# Mutating a nanobody against a cyanobacterial DUF1823 protein

On the DUF1823 domain-containing protein from Cyanobacteriota, the nanobody covered a surface of short helices and glycine-containing loops, where hydrophobic side chains lay among lysines and arginines. All structures and binding effects described here came from computation, and none was observed experimentally.

Target sequence: MTDLPPLNADTIWAILNDTIDDTIANRLVCHYLGYDDKTVDPQWLEAYPDPPNFIESRPAVVKLTRSIPPENKQLLKEQLGFGGYKVDELVPRKTRRATMANWLLSYMQQNQIPL

Starting nanobody: QVQLVESGGGLVQAGDSLRLSCAASGRSLSTFIMAWFRQAPGKEREFVAAIRWSDGKTYYADSVRGRFTISKDNAKNTVNLRMNSLKSEDTAIYYCAAVDVQILSDDGFEVDDYYWGQGTQVTVSS

Computed backbone of the complex, before any changes:
């Protein structure tokens, strides 16, 4: 749990396809939010002084969703061709992981990180 | 913000029927899938049935197909689950879910937002 996977398309697919565990996916988002190096925005620290758990906390994942720029809301489809989940897969754990994946893609685009 | 209130749970005997209702408030449901999930003790939450609000398309888990019927009432913003021929295996907490989605295909969805109700207990005794 101490090493993070690289931020690339393979890692995003691993989150979507459930081949990377919840803890690693969550640490990845918190890392790029700036919790590890204490660069996280004050608005995040005000709500979550410690790194949140986006899989277990609906308020945290809602805040994450709302932080994605409107033009980046569909990056999973646009950049990866993600076809979505089936209706029986629309459980909170899966859908929150997809939000985390989309947020990470948005971060990559905003910071010019190649897929 | 969507608020969901479930009702209609209870204790029944095998073979009985029950009707669950879920009242939604706060937003238009036009882009939502409304769903029922259930969770038995010691098991993961599992899908039961769903209805796509825009056109009324319904989806059912294999374990309930033919016994359960999901429907909606546009005027009341409610979703109903009529459960016939109940079995002991149907015992669970039933959760209403409202899933704001982008529809990518008939059964391919990307979630924008997700809301759960507090759940209603259904217990089926033999």
């Amino acid at each position: 749990m101490t090493d993070l996977p690289p931020l690339n398309a393979d890692t995003i697919w691993a989150i979507l396809n459930d081949t990377i565990d919840d803890t690693i996916a969550n640490r990845l988002v918190c890392h790029y939010l700036g919790y590890d190096d204490k660069t996280v925005d004050p608005q995040w620290l005000e709500a979550y002084p410690d790194p949140p758990n986006f899989i277990e906390s609906r308020p945290a994942v809602v805040k994450l969703t709302r932080s994605i720029p409107p033009e980046n809301k569909q990056l999973l489809k646009e950049q990866l061709g993600f076809g979505g989940y089936k209706v029986d897969e629309l459980v909170p754990r899966k859908t929150r992981r997809a939000t985390m994946a989309n947020w990470l893609l948005s971060y990559m685009q905003q910071n010019q990180i190649p897929l | 913000q969507v608020q969901l209130v479930e009702s209609g749970g209870g204790l029944v005997q095998a073979g009985d029927s029950l009707r669950l209702s879920c009242a939604a408030s706060g937003r238009s449901l036009s882009t939502f899938i409304m769903a029922w999930f259930r969770q038995a003790p010691g098991k993961e939450r599992e899908f039961v049935a769903a209805i796509r609000w825009s056109d009324g398309k319904t989806y059912y888990a294999d374990s309930v197909r033919g016994r359960f019927t999901i429907s909606k009432d546009n005027a009341k913003n409610t979703v109903n689950l009529r459960m016939n021929s109940l079995k002991s295996e149907d015992t669970a907490i039933y959760y209403c879910a409202a899933v704001d989605v982008q529809i990518l295909s008939d059964d391919g969805f990307e979630v924008d937002d997700y809301y759960w109700g507090q759940g209603t207990q259904v217990t089926v005794s033999s």

Numbering runs sequentially along each chain, without an antibody numbering scheme. The nanobody's CDR3 supplied most of the starting interface, helped by CDR1, CDR2 and framework residues. Each round mutated the reference, meaning the best design so far, and was judged against it.

## Round 1: Y115R

Y115R, in CDR3, reduced predicted binding. The tyrosine had rested against target R58, and the mutant could not be placed reliably. A second positive charge beside R58 may have been repulsive.

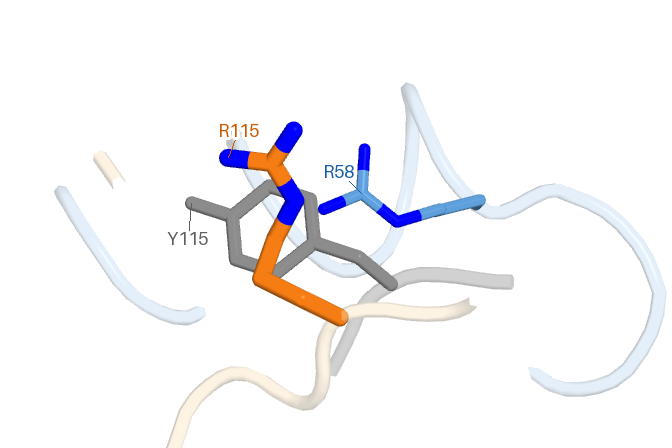
Y115R beside target R58, with the old side chain in gray, the new one in orange and target residues in blue. Here and below, any dashes link polar atoms that lie close in one sampled model; some don't hold up in repeat predictions, and the text doesn't count them.

## Round 2: Y59Q

The CDR2 mutation Y59Q gave a much poorer predicted binder. Y59 had joined binder I33 and F47 around target V87. With glutamine, no dependable binding mode emerged, perhaps because a flexible amide covers a valine less well than an aromatic ring.

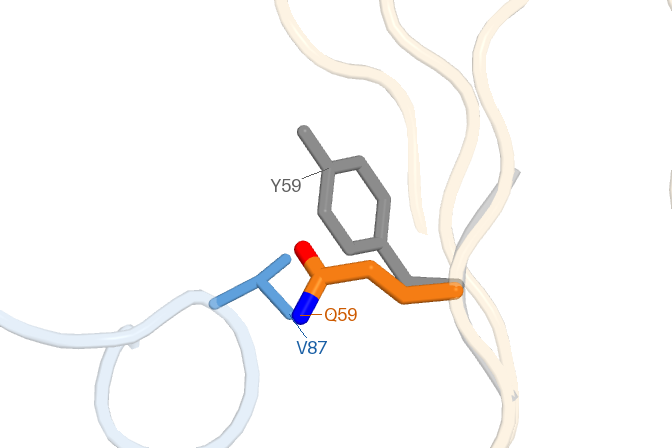
Y59Q near target V87, overlaid on the reference pose.

## Round 3: Y59V

Y59V also ranked far lower, and its position on the target was uncertain. Valine is hydrophobic but short, so reaching target V87 probably depended on the tyrosine's size and shape as well.

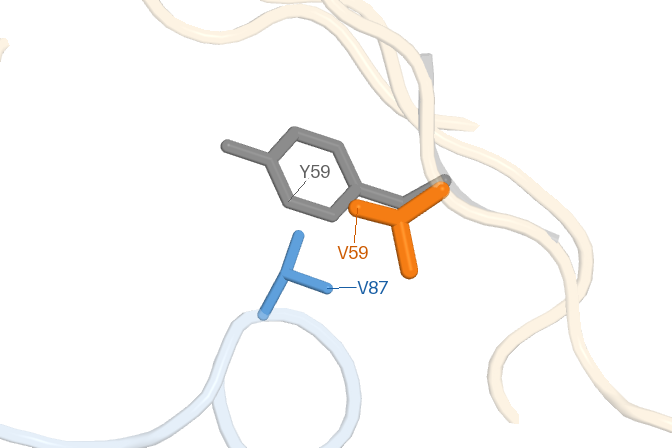
Y59V and target V87, superimposed on the reference pose.

## Round 4: D107W

D107W, in CDR3, was predicted to be strongly deleterious. The aspartate had touched target K86 and hydrogen-bonded to the backbone of V87. Bulky tryptophan cannot accept a hydrogen bond as a carboxylate does, which may explain why no convincing complex was found.

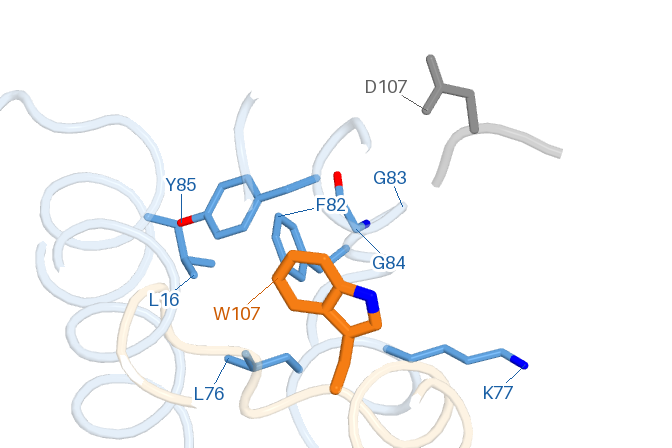
D107W in the reference pose, with target residues including L76, K77 and F82.

## Round 5: L104I and F109I

Together, the CDR3 mutations L104I and F109I sharply reduced predicted binding. L104 had lain against target K77 and G83, while F109 had contacted V87 and L90 and formed a backbone hydrogen bond with Y85. The mutant had no reliable placement. Isoleucine branches close to the backbone and might have fitted poorly at either position.

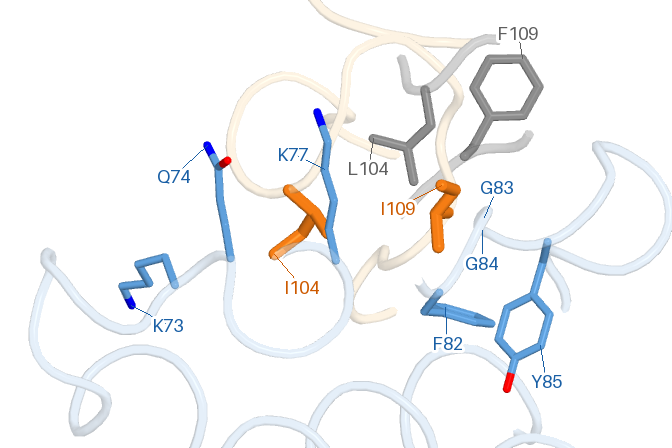
L104I and F109I overlaid on the reference pose, with target K77, G83 and Y85.

## Round 6: I33R and G108P

The variant with I33R in CDR1 and G108P in CDR3 ranked far lower. I33 had touched target V87, and G108 had only grazed G83, G84 and Y85. Either a charge beside the valine or a proline constraining the loop could account for the lack of a credible model.

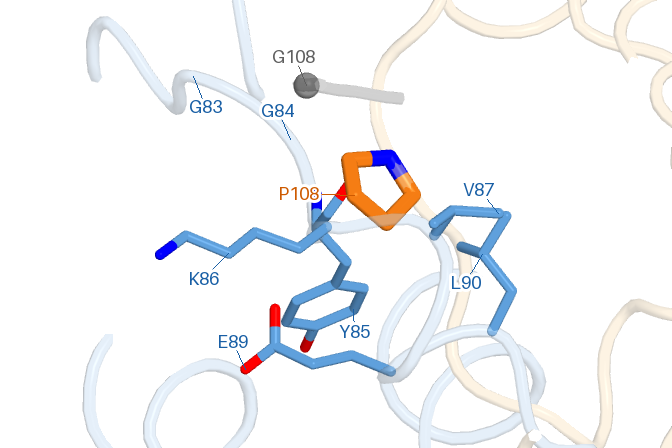
G108P superimposed on the reference pose, beside target G83, G84 and Y85.

## Round 7: V111L

V111L, in CDR3, made a far poorer predicted binder. The valine had sat against target T95, and adding just one carbon left the binding mode unresolved. Space there may have been tight.

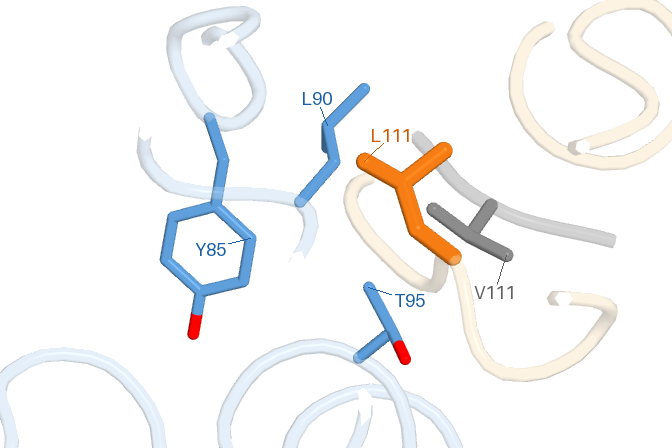
V111L in the reference pose, with target Y85, L90 and T95.

## Round 8: F109Y and V111L

Predicted binding fell steeply with F109Y and V111L combined. The mutations altered the side chains facing target V87, L90 and T95, and no trustworthy complex resulted. Since V111L had done as much alone, this round revealed little about the tyrosine.

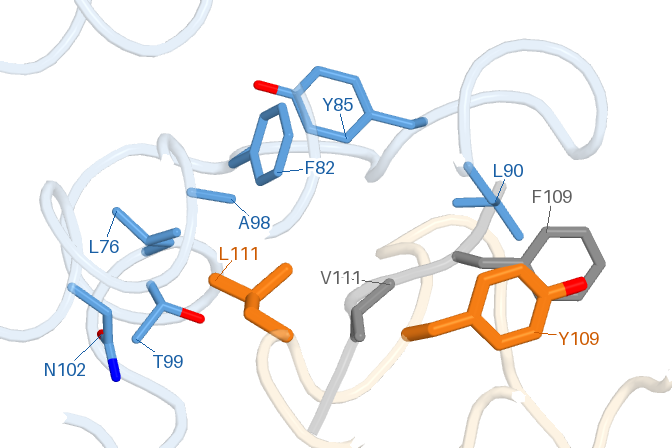
F109Y and V111L overlaid on the reference pose, with target residues including Y85, L90 and A98.

## Round 9: E110L

E110L, in CDR3, improved predicted binding and was carried into the new reference. The glutamate had merely skimmed target K73, L76, K77 and G84, whereas leucine settled against L76 and F82. Covering this hydrophobic patch apparently outweighed the loss of a contact between binder F37 and target V91.

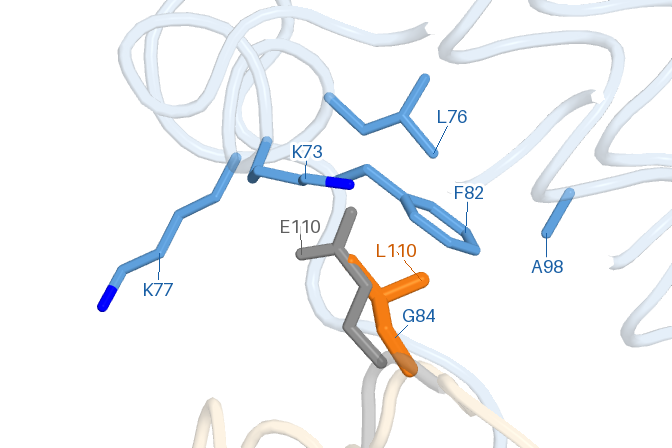
E110L among target K73, L76, K77 and F82.

## Round 10: Q102R

Added to the E110L reference, the CDR3 mutation Q102R ranked far lower. The glutamine had hydrogen-bonded to target Q74. The arginine variant could not be positioned with confidence, so its contacts offered no explanation.

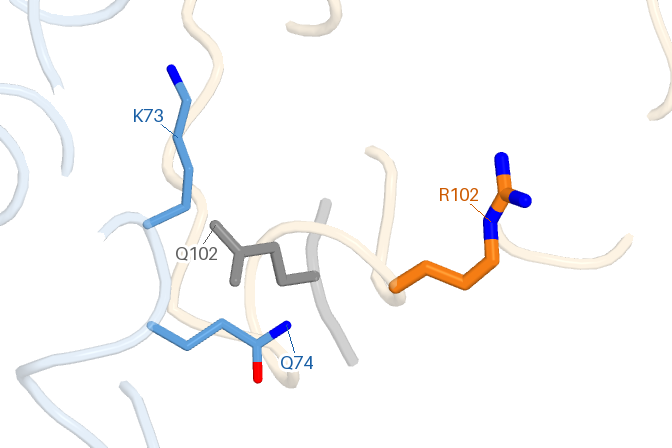
Q102R with target K73 and Q74.

## Round 11: Y59R and D107T

Y59R with D107T was predicted to be highly deleterious and yielded no dependable complex. The pair removed the ring beside target V87 and the negative charge beside K86. The result matched earlier losses at both positions, although the two effects could not be separated.

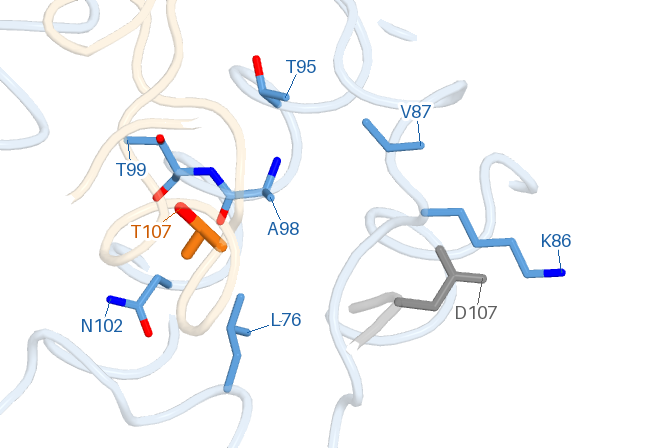
D107T superimposed on the reference pose, with target residues including K86 and V87.

## Round 12: Y59V and F109E

Combining Y59V and F109E greatly reduced predicted binding. Both aromatic rings had touched target V87, and without them the placement was uncertain. A charge beside target V87 and L90 was plausibly costly, but Y59V alone had already caused a large drop in the starting design.

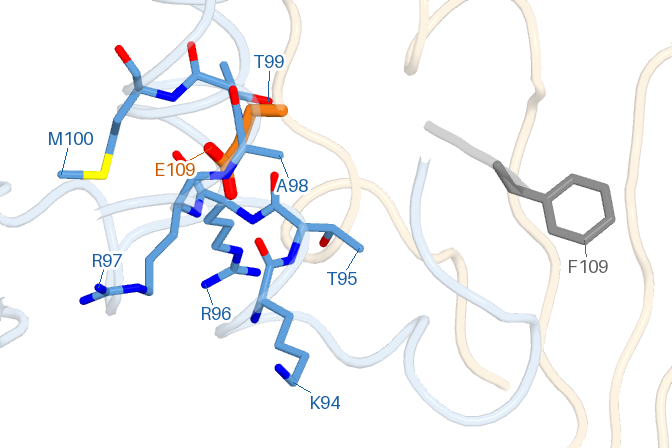
F109E in the reference pose, with target residues including T95, R96 and A98.

## Round 13: L110N

L110N produced a much poorer predicted binder, with no well-defined binding mode. Asparagine resembles leucine in size but is polar. Like the original glutamate, it probably suited the patch at target L76 and F82 poorly.

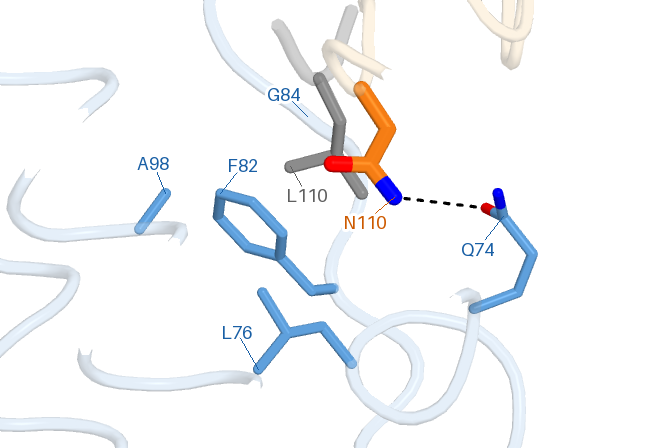
L110N near target L76, F82 and G84.

## Round 14: V111M

V111M ranked lower. The reference's valine had touched target L90 and T95, but methionine kept only T95. Binder L104 gained a contact with target G84, while binder D107, L110 and Y114 lost theirs with target K86, F82 and L90, respectively. The longer side chain seemed to shift the loop, again suggesting limited room.

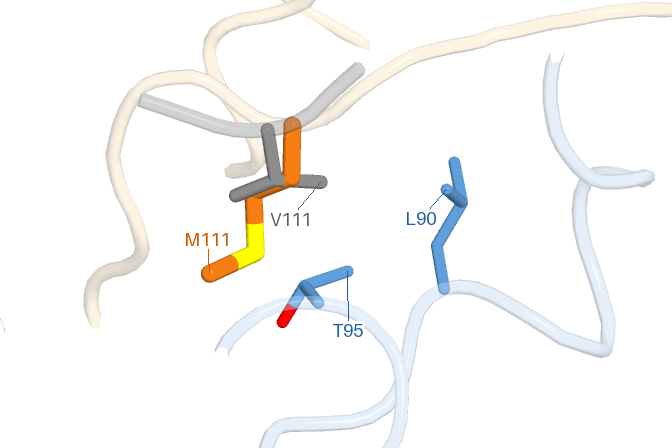
V111M beside target L90 and T95.

## Round 15: F109Y and Y114E

The CDR3 pair F109Y and Y114E was predicted to be beneficial, and both joined E110L in the reference. Y109 kept the backbone hydrogen bond to target Y85 and the contact with L90, but no longer touched V87. E114 retained its backbone hydrogen bond to target R58. It gave up the tyrosine's interactions with L90 and V91 for a hydrogen bond to T95 and a salt bridge with R96.

Elsewhere, binder F37 regained target V91, binder L104 reached F82 and G84, and binder D107 lost K86. The salt bridge was a plausible source of the gain, but neither mutation was tested alone.

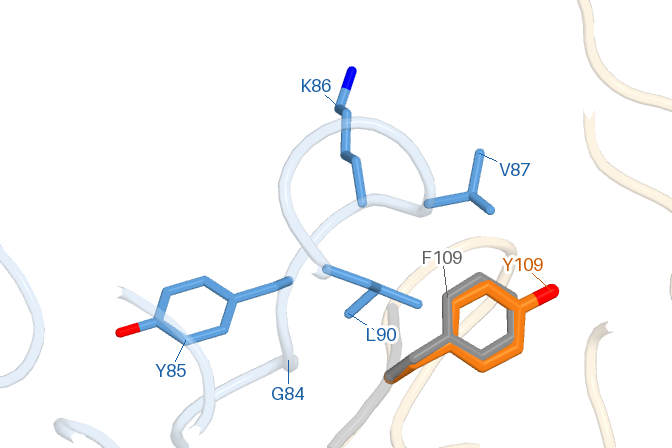
F109Y with target Y85, V87 and L90.

## Round 16: Q102R

On this reference, Q102R gave a far better predicted binder and was kept. The glutamine had engaged target Q74. Arginine instead lay along target K73, despite their like charges, and hydrogen-bonded to the K73 backbone and to target N102. Binder D112 also gained a contact with target T65, and binder Y115 a hydrogen bond to R58.

The same mutation had ranked far lower in round 10, and the backgrounds differed only by F109Y and Y114E. Those mutations may have seated CDR3 so that arginine could reach its partners.

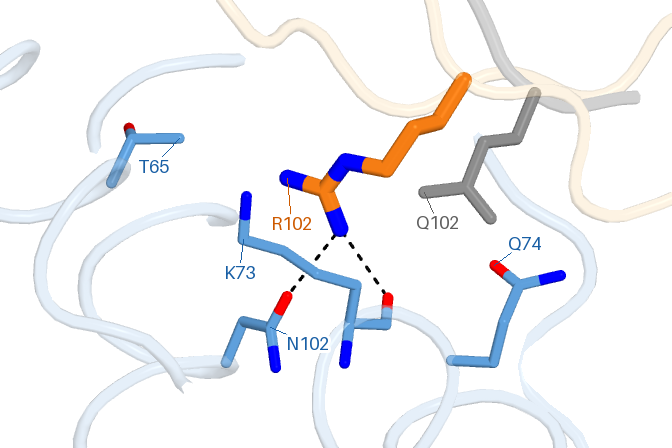
Q102R with target T65, K73, Q74 and N102.

## Round 17: G108E

Predicted binding was reduced by G108E. Glycine had only brushed the target's G83–Y85 loop, and glutamate made contact with G84, as did binder L110. However, binder L104 lost G84, and binder S105 lost its contact and backbone hydrogen bond with G83. The added side chain appeared to disturb its neighbors' fit.

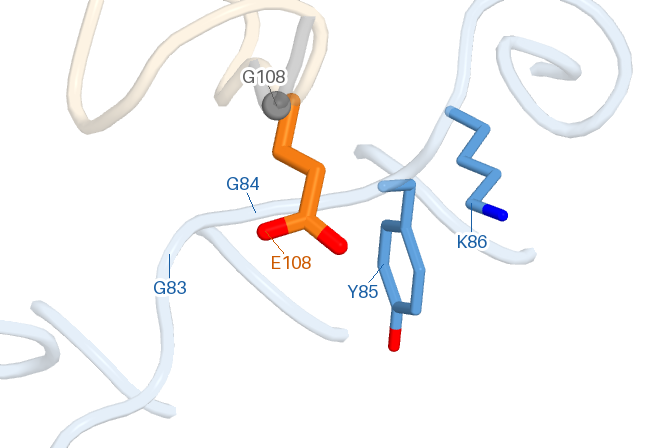
G108E beside target G83, G84, Y85 and K86.

## Round 18: R102E and Y109F

R102E with Y109F ranked far lower. E102 hydrogen-bonded to target Q74 but lost the arginine's interactions with K73 and N102. F109 kept its links to target Y85 and L90 and recovered V87. The contacts therefore pointed to the loss of arginine as the likelier cause, though neither mutation was isolated.

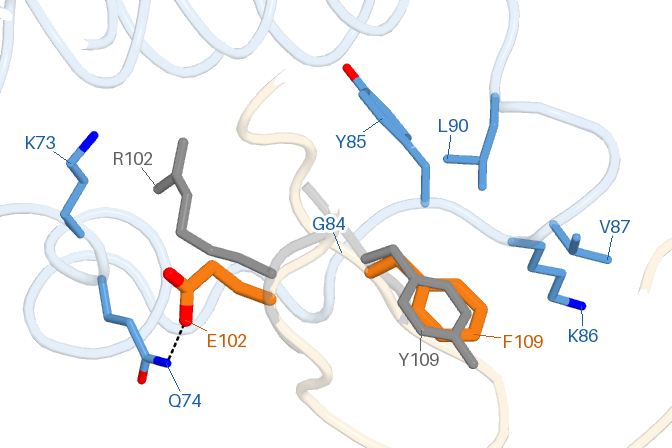
R102E and Y109F with target residues including K73, Q74, Y85 and V87.

## The resulting nanobody

The best design came from round 16 and carried Q102R, F109Y, E110L and Y114E. It was a far better predicted binder than the starting nanobody, with a confidently modelled interface.

Final sequence: QVQLVESGGGLVQAGDSLRLSCAASGRSLSTFIMAWFRQAPGKEREFVAAIRWSDGKTYYADSVRGRFTISKDNAKNTVNLRMNSLKSEDTAIYYCAAVDVRILSDDGYLVDDEYWGQGTQVTVSS

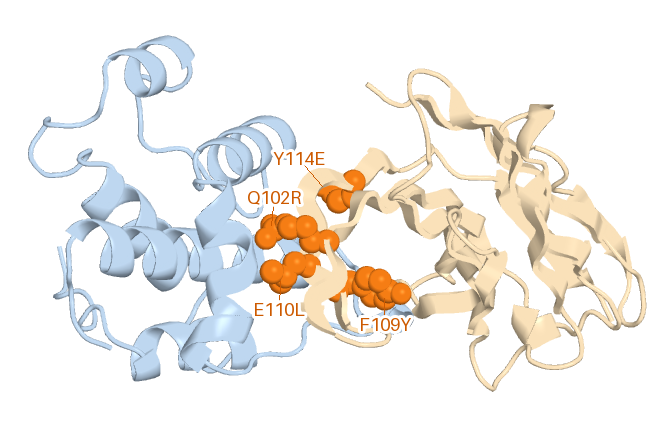
The final complex, with the target in pale blue, the binder in pale orange and the mutated side chains as orange spheres.

## What this target wants from a binder

The predictions favored hydrophobic cover for target V87 from binder I33, F47 and Y59, with every replacement of Y59 ranking far lower. They also favored leucine at binder 110 against target L76, compact valine at 111 against T95, and an aromatic residue at 109 against L90, its backbone paired with Y85. Binder L104, S105 and a flexible G108 suited the target's loop around G83 and G84, while framework F37 and W116 covered target V91 and P92.

Among polar interactions, the preferred design paired binder D113 with target R58 and binder E114 with target R96, and kept Y115 against R58. Arginine at binder 102, bonding to the target's K73 backbone and N102, was favored only once Y109 and E114 were present.

The predictions argued against polar residues at binder 110, longer side chains at 111, arginine at 115, tryptophan in place of D107, and glutamate at 108. They also suggested retesting a rejected mutation after its surroundings have changed.